The target is a DUF4440 domain-containing protein. Its site combines an N-terminal loop, the beginning of the helix that follows, and a second loop with neighbouring strand residues.

Target sequence: MTSTEALTVPSAIREADRAVRAVIDAVCAAWAANDADAFVEPYAPDATVLLPGTFRHDREELRTAMAAAFAGPLKGSRALNEVQSVRFPGEDTALVICTRSVVLAGEDEPREESHALDSWVLSASDGAWWVRGFHGCPAHQA

The binder is a helical minibinder of 65 residues, which at the outset has no reliably predicted placement on the target.

Starting sequence: SKSFRERVYEEFFEIFKAYYKKVKEEGGDLEALKKKHREKVRSFHGKVGDDLFDKIYEKIEKELN

Structure prediction before any mutation:
């Protein structure tokens, strides 16, 4: 009855999946470099970031916060990210779920309390994918 | 260049049309195929993708019937 159509994925979707994953990799690499400017570069100017008790209203607020973090408590740290899913609801939007944990300077293992499930909302515009929203949710016991 | 939305529309249209034509020529179950294609669009875009699916299938059915 049915053919192998279920295995065929439009090249645009494969390219978008790769591009979206590359955005997340770039943010992770910028964290490892402790580079706040690079960290926010893939964010849209009006992107929002939500963390427990914290709301960054735009890209510049995020940059300032990350610069302070990389000069202080996150100095020398790196993030361990793993993409769990990438979905494209609607015609120009990507939703990404990642696990995240953080390895602090001088430590060999990620901190258990740093474990999180992150939602990323990205949109396509001007030939690229831009982070519009980020929500970090702790994944450890409260 | 073409937007992500335009590229997805064009590529799904060509993919679905090729399968539709093959199944029709073989005397197969076009309604089962249509259901599978709707589910495939939904797997990438969710239920809001039904608008895209409907546009694609309207054009396929006009061209091949």
């Amino acid at each position: 009855m049915t053919s192998t159509e279920a295995l065929t994925v439009p090249s645009a979707i494969r390219e978008a999946d790769r591009a979206v994953r590359a955005v997340i990799d770039a943010v992770c690499a910028a964290w490892a470099a402790n580079d706040a400017d690079a960290f926010v570069e893939p964010y849209a100017p009006d992107a929002t970031v939500l963390l427990p008790g914290t709301f960054r209203h735009d890209r510049e607020e995020l940059r300032t916060a990350m610069a302070a973090a990389f000069a202080g408590p996150l100095k020398g740290s790196r993030a361990l990210n793993e993409v769990q899913s990438v979905r494209f609801p609607g015609e120009d939007t990507a939703l990404v779920i990642c696990t995240r944990s953080v390895v602090l300077a001088g430590e060999d293992e990620p901190r258990e309390e740093s474990h999180a499930l992150d939602s990323w909302v990205l949109s396509a515009s001007d030939g690229a994918w831009w982070v519009r929203g980020f929500h970090g949710c702790p994944a450890h016991q409260a | 260049s073409k937007s992500f939305r335009e590229r997805v529309y064009e590529e799904f249209f060509e993919i679905f049309k090729a399968y539709y034509k093959k199944v029709k020529e073989e005397g197969g179950d076009l309604e089962a195929l249509k259901k599978k294609h709707r589910e495939k669009v939904r797997s990438f875009h969710g239920k809001v993708g039904d608008d895209l699916f409907d546009k694609i299938y309207e054009k396929i059915e006009k061209e091949l019937n």

On the target, the N-terminal loop spans T4 to P10, the helix contributes S11, A12, I13, E15 and A16, and the second loop runs from F88 to D92, with R87 and W129 in strands. All structures, and every judgement of how a substitution affects binding, are computed rather than measured. Each trial modifies the best design so far, the incumbent, and is compared with it. Substitutions are always in the binder.

Trial 1 makes K47->E in helix 3, and the predicted result is no change in binding. The substitution reverses a charge, but the glutamate forms no consistent contact with the target. The starting design remains the incumbent.

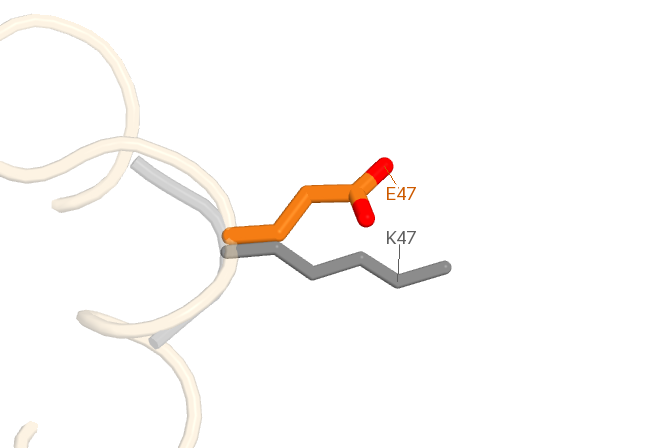
Close-up of K47->E, with the old side chain gray and the new one orange; target residues, blue in the close-ups, are too distant to be drawn here. Throughout, dashed lines are the polar contacts of just the one model drawn; the text follows the consensus of the predictions, so the two can differ.

In trial 2, the variant with R5->N in helix 1 and F44->L in helix 2 is modelled as neither a better nor a worse binder than the incumbent. Removing a positive charge and an aromatic ring leaves the placement uncertain, and neither substitution is kept.

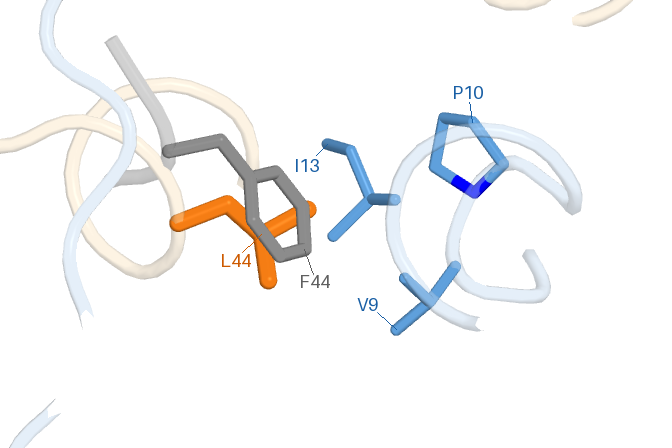
F44->L with target V9, P10 and I13.

With I15->Q in trial 3, the binder is expected to bind about as tightly as before. A hydrophobic side chain on helix 1 becomes a polar amide, but neither version docks reliably enough for contacts to be assigned. I15 is retained.

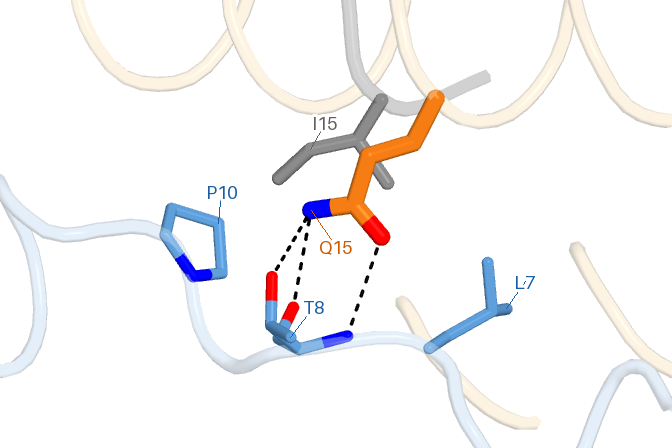
I15->Q with target L7, T8 and P10.

For E11->V in trial 4, the prediction is weaker binding. Valine removes a carboxylate from helix 1 and generally favors helices less than glutamate, but without a dependable pose no contact explains the decline. E11 stays.

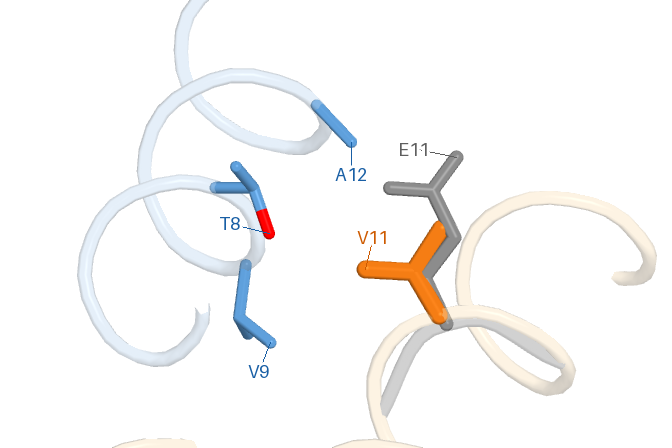
E11->V with target T8, V9 and A12, the old binder superimposed on the new pose.

The K36->L variant of trial 5 looks about level with the incumbent in predicted binding. Exchanging a charged side chain on helix 2 for a hydrophobic one still yields no well-defined complex, and K36 is kept.

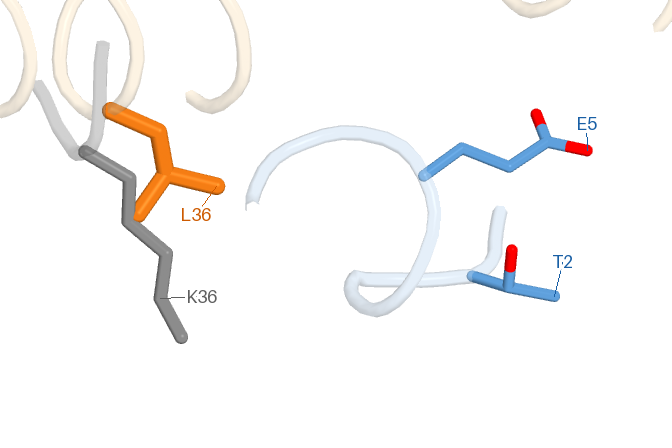
K36->L with target T2 and E5.

With F4->D in trial 6, the binder is expected to bind less tightly. A large aromatic residue near the start of helix 1 becomes a small acid. Lost hydrophobic surface is a possible cause, although both poses are too uncertain to show it. F4 stays.

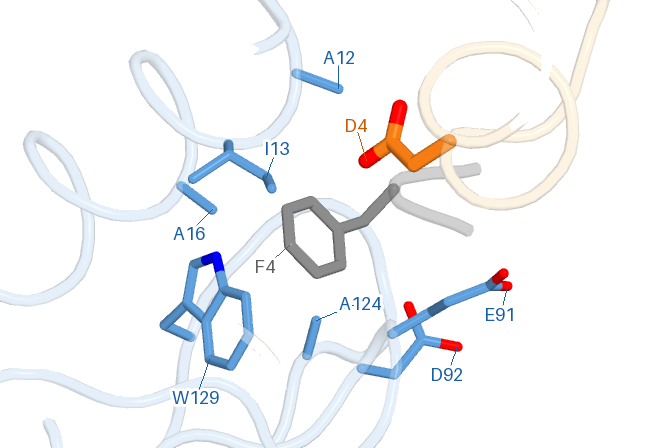
F4->D with target residues including A12, I13, A16, D92 and W129.

Trial 7 combines I15->M with K40->F, and the prediction is far better binding. The binder now takes a well-defined position, in which M15 on helix 1 and F40 on helix 2 both rest against target L7 and T8. A flexible thioether and an aromatic ring plausibly give this loop, particularly its leucine, a nonpolar surface to lie on. Their individual contributions cannot be separated, and the double variant becomes the incumbent.

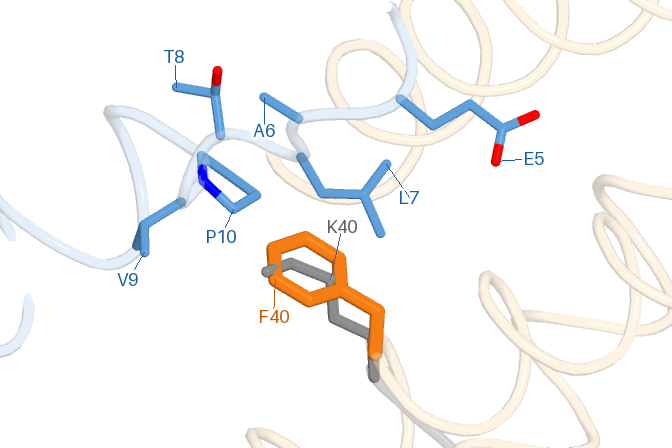
K40->F with the target loop from E5 to P10.

In trial 8, the R7->M variant is modelled as a worse binder than the incumbent. R7, on helix 1, lies against target A12 and forms a salt bridge with target E15. Methionine preserves the A12 contact but cannot pair with the acid, and binder F12 also loses touch with target I13. The positive charge therefore appears useful, and R7 is retained.

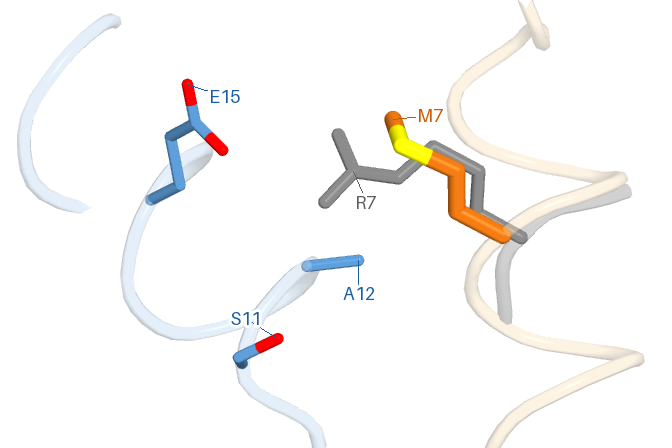
R7->M with target S11, A12 and E15.

With R5->E and E11->R in trial 9, the binder is expected to bind far less tightly. In the incumbent, R5 forms a salt bridge with target E91 and a backbone hydrogen bond to target D92. Binder E11 sits against target P10 and S11, hydrogen bonding to the serine and to the backbone of S11 and A12. After both charge reversals, the binder can no longer be placed reliably. Repulsion from the acidic loop and lost bonding at the start of the target helix could each contribute. Both substitutions are discarded.

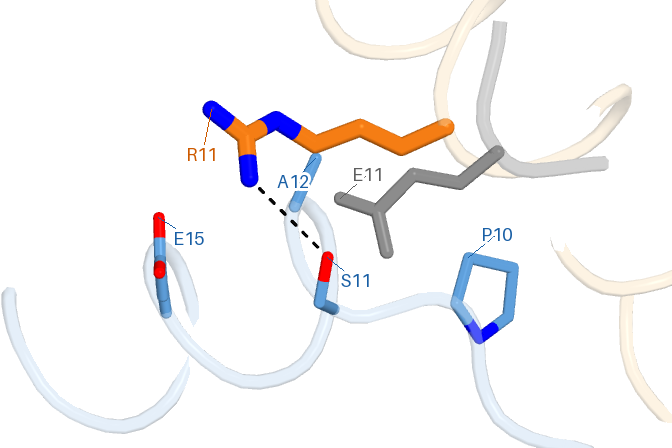
E11->R with target P10, S11, A12 and E15.

For F12->Y in trial 10, the computed verdict is better binding. On helix 1, the phenylalanine touches target P10 and I13, whereas the tyrosine touches only P10 and shows no hydrogen bond to the target. The contacts do not explain the gain. Y12 joins the incumbent.

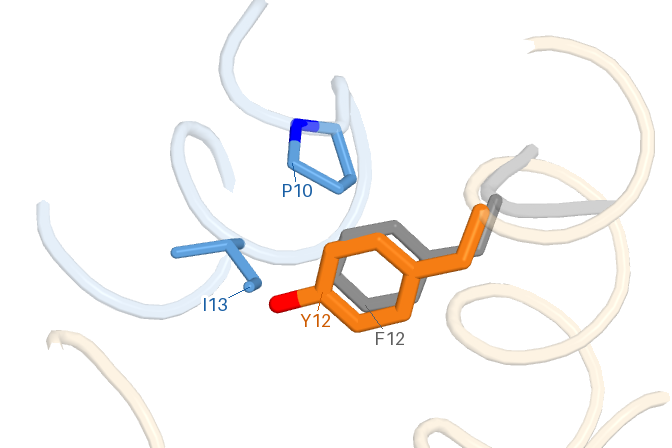
F12->Y with target P10 and I13.

The trial 11 variant, carrying M15->H and F40->W, is predicted to be a worse binder than the incumbent. H15 keeps target L7 but exchanges T8 for packing and a hydrogen bond with E5, while W40 reaches target P10 as well as L7 and T8. Nearby, binder H37 shifts from target L7 to E5, and binder F44 gains target P10. Binder Y19 loses both target L7 and its hydrogen bond to the A6 backbone. Poorer enclosure of L7 may outweigh the new contacts. M15 and F40 stay.

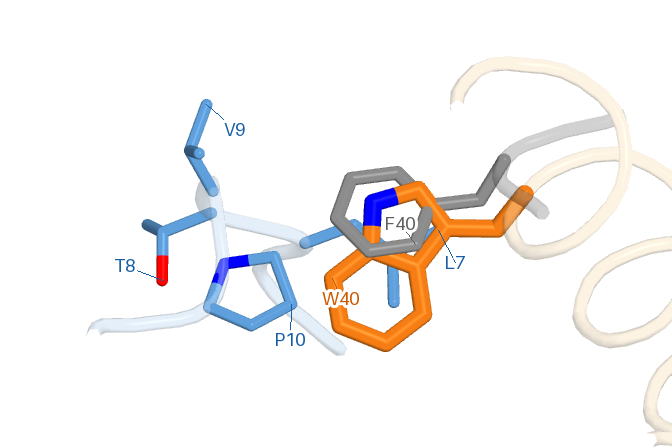
F40->W with target L7, T8, V9 and P10.

With F4->W in trial 12, the binder is expected to bind about as tightly as the incumbent. F4 nestles among target A12, I13, A16, F88, D92 and W129, with a backbone hydrogen bond to D92. Tryptophan gives up I13 and that bond, but adds target E91 and a hydrogen bond to the A12 backbone. The patch seems to accept either aromatic ring, and F4 is kept.

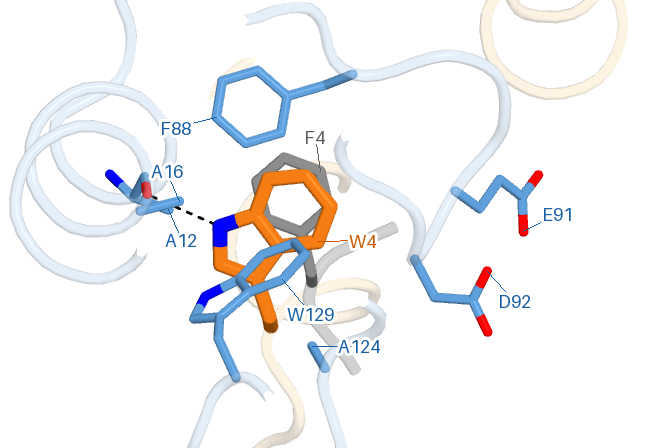
F4->W with target residues including A12, A16, F88, D92 and W129.

Trial 13 makes F4->R, and the predicted result is worse binding. Arginine lies against target E91 and W129 and forms a salt bridge with D92, but leaves A12, I13, A16 and F88. Among other shifts, binder R7 and H37 gain hydrogen bonds to target S11 and E5, respectively, while binder E11 loses its bond to the target A12 backbone. The new polar contacts apparently fail to replace aromatic packing, so F4 remains.

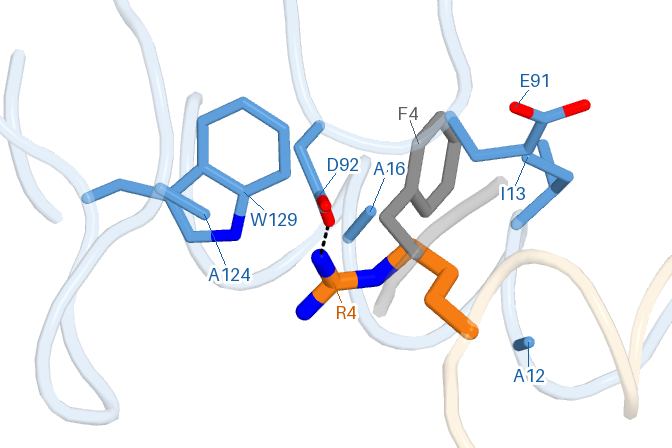
F4->R with target residues including A12, I13, E91, D92 and W129.

In trial 14, the variant with E11->S and F44->Y is modelled as a far worse binder than the incumbent. Like F44, Y44 contacts target V9 and I13 and shares a main-chain hydrogen bond with F88. The serine still touches target P10 but loses the hydrogen bonds to target S11 and A12, probably because it is too short. Binder R7 and F40 also lose target A12 and T8, respectively. The contacts point toward position 11, although the tyrosine cannot be excluded. Neither substitution is kept.

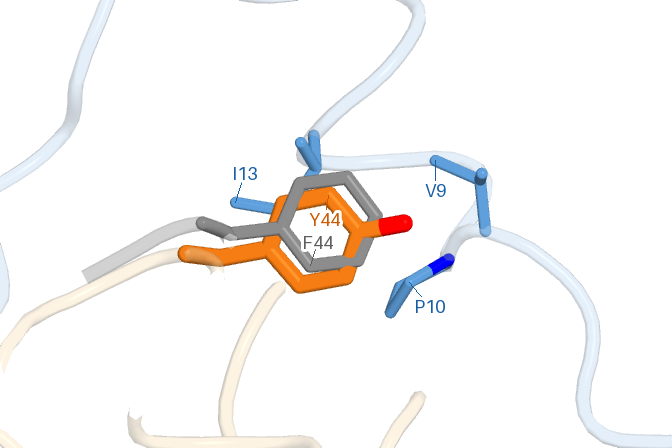
F44->Y with target V9, P10 and I13.

With F4->W and E11->T in trial 15, the binder is expected to bind far less tightly, and its placement becomes uncertain. F4->W alone is roughly neutral on the same incumbent, which implicates E11->T, by itself or in combination. Threonine, like serine, probably cannot reach the backbone of target S11 and A12 as glutamate does. The incumbent is unchanged.

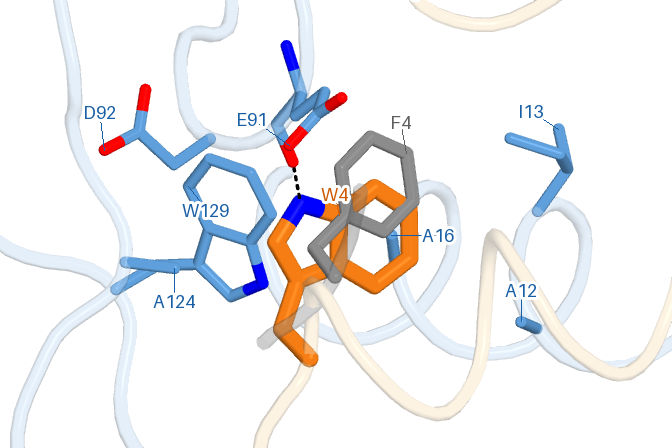
F4->W with target residues including A12, I13, A16, D92 and W129.

For R5->Y in trial 16, the prediction is better binding. Tyrosine keeps the packing against target E91 and the backbone hydrogen bond to D92, while giving up the salt bridge with E91. That charge pair thus appears dispensable. A rigid ring may fit the loop better than a flexible arginine, but no new contact accounts for the gain. Y5 is carried forward.

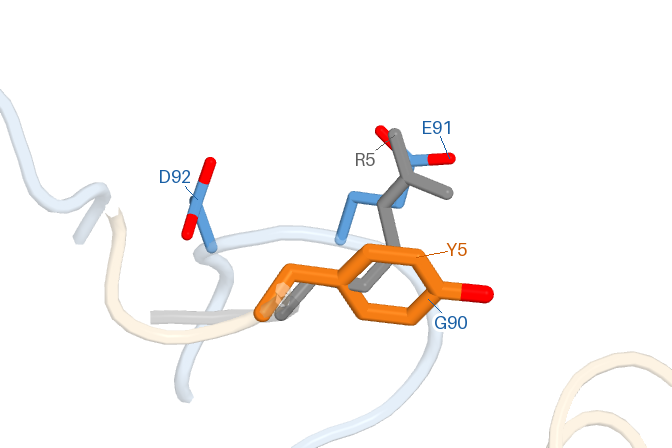
R5->Y with target G90, E91 and D92.

The E11->Q variant of trial 17 looks neither better nor worse than the incumbent in predicted binding. Glutamine no longer packs against target S11, but retains P10 and the hydrogen bonds to S11 and to the S11 and A12 backbone. This suggests that reach and the ability to accept hydrogen bonds matter more here than charge. E11 is kept.

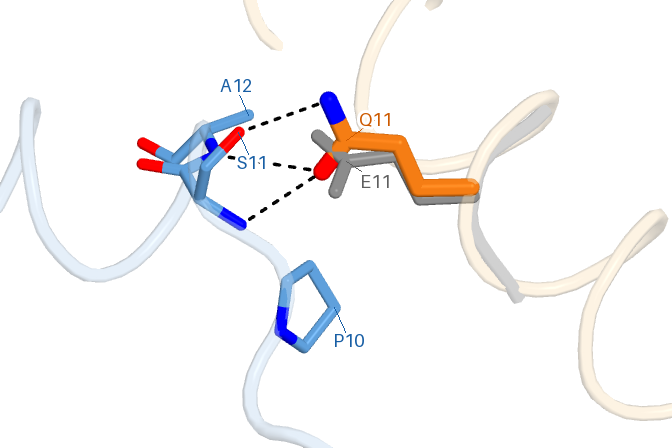
E11->Q with target P10, S11 and A12.

With M15->V and F44->H in trial 18, the binder is expected to bind far less tightly. Where methionine covers target L7 and T8, the shorter valine only grazes L7, and binder F40 shifts from target T8 to V9. H44 preserves the contacts of F44 but places a more polar ring against target V9 and I13. Either substitution could weaken the hydrophobic packing, and neither is adopted.

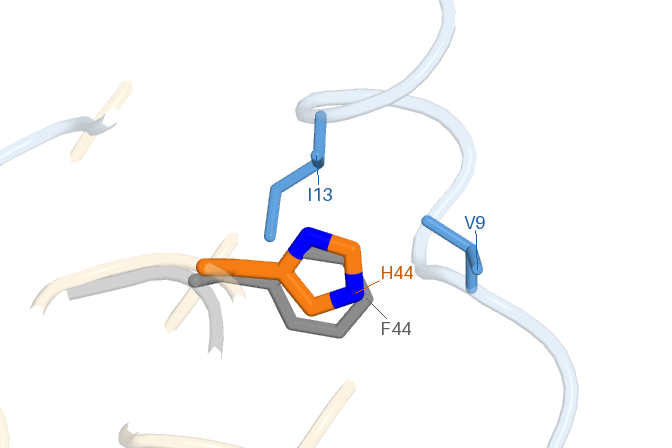
F44->H with target V9 and I13.

The best design overall is that of trial 16, which carries R5->Y, F12->Y, I15->M and K40->F. It is predicted to bind far better than the starting design, through a confidently modelled interface.

Final sequence: SKSFYERVYEEYFEMFKAYYKKVKEEGGDLEALKKKHREFVRSFHGKVGDDLFDKIYEKIEKELN

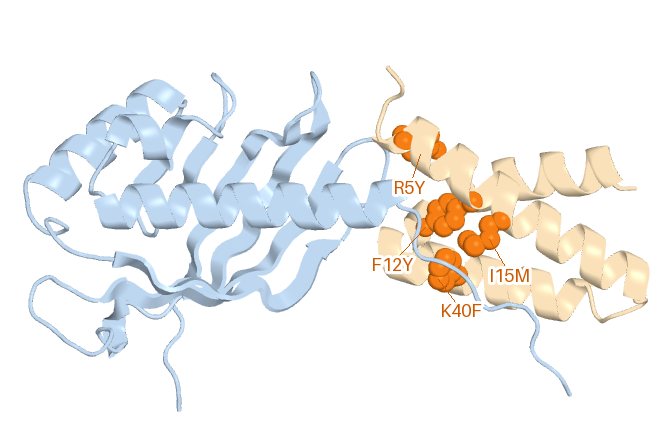
The final complex, with the target pale blue, the binder pale orange and the side chains that differ from the start as orange spheres.

The predictions favor a binder that covers this target's nonpolar residues using mainly helices 1 and 2. Binder position 4 suits an aromatic ring, phenylalanine or tryptophan, against target A12, A16, F88 and W129. M15 and F40 are favored as a pair over target L7 and T8, with binder Y19 and H37 also surrounding L7, and binder F44 covers target V9 and I13. Tyrosine is preferred at binder positions 5 and 12, beside target E91 and P10 respectively, for reasons the contacts leave open.

The favored polar contacts are specific: glutamate or glutamine at binder position 11 to hydrogen bond with the start of the target helix, and arginine at position 7 to pair with target E15. The predictions argue against a charged residue at position 4 and against losing the charge at position 7. Mostly on the evidence of paired substitutions, they also disfavor a short or positive side chain at position 11, and changes around positions 15 and 40 that loosen the packing against target L7 and T8.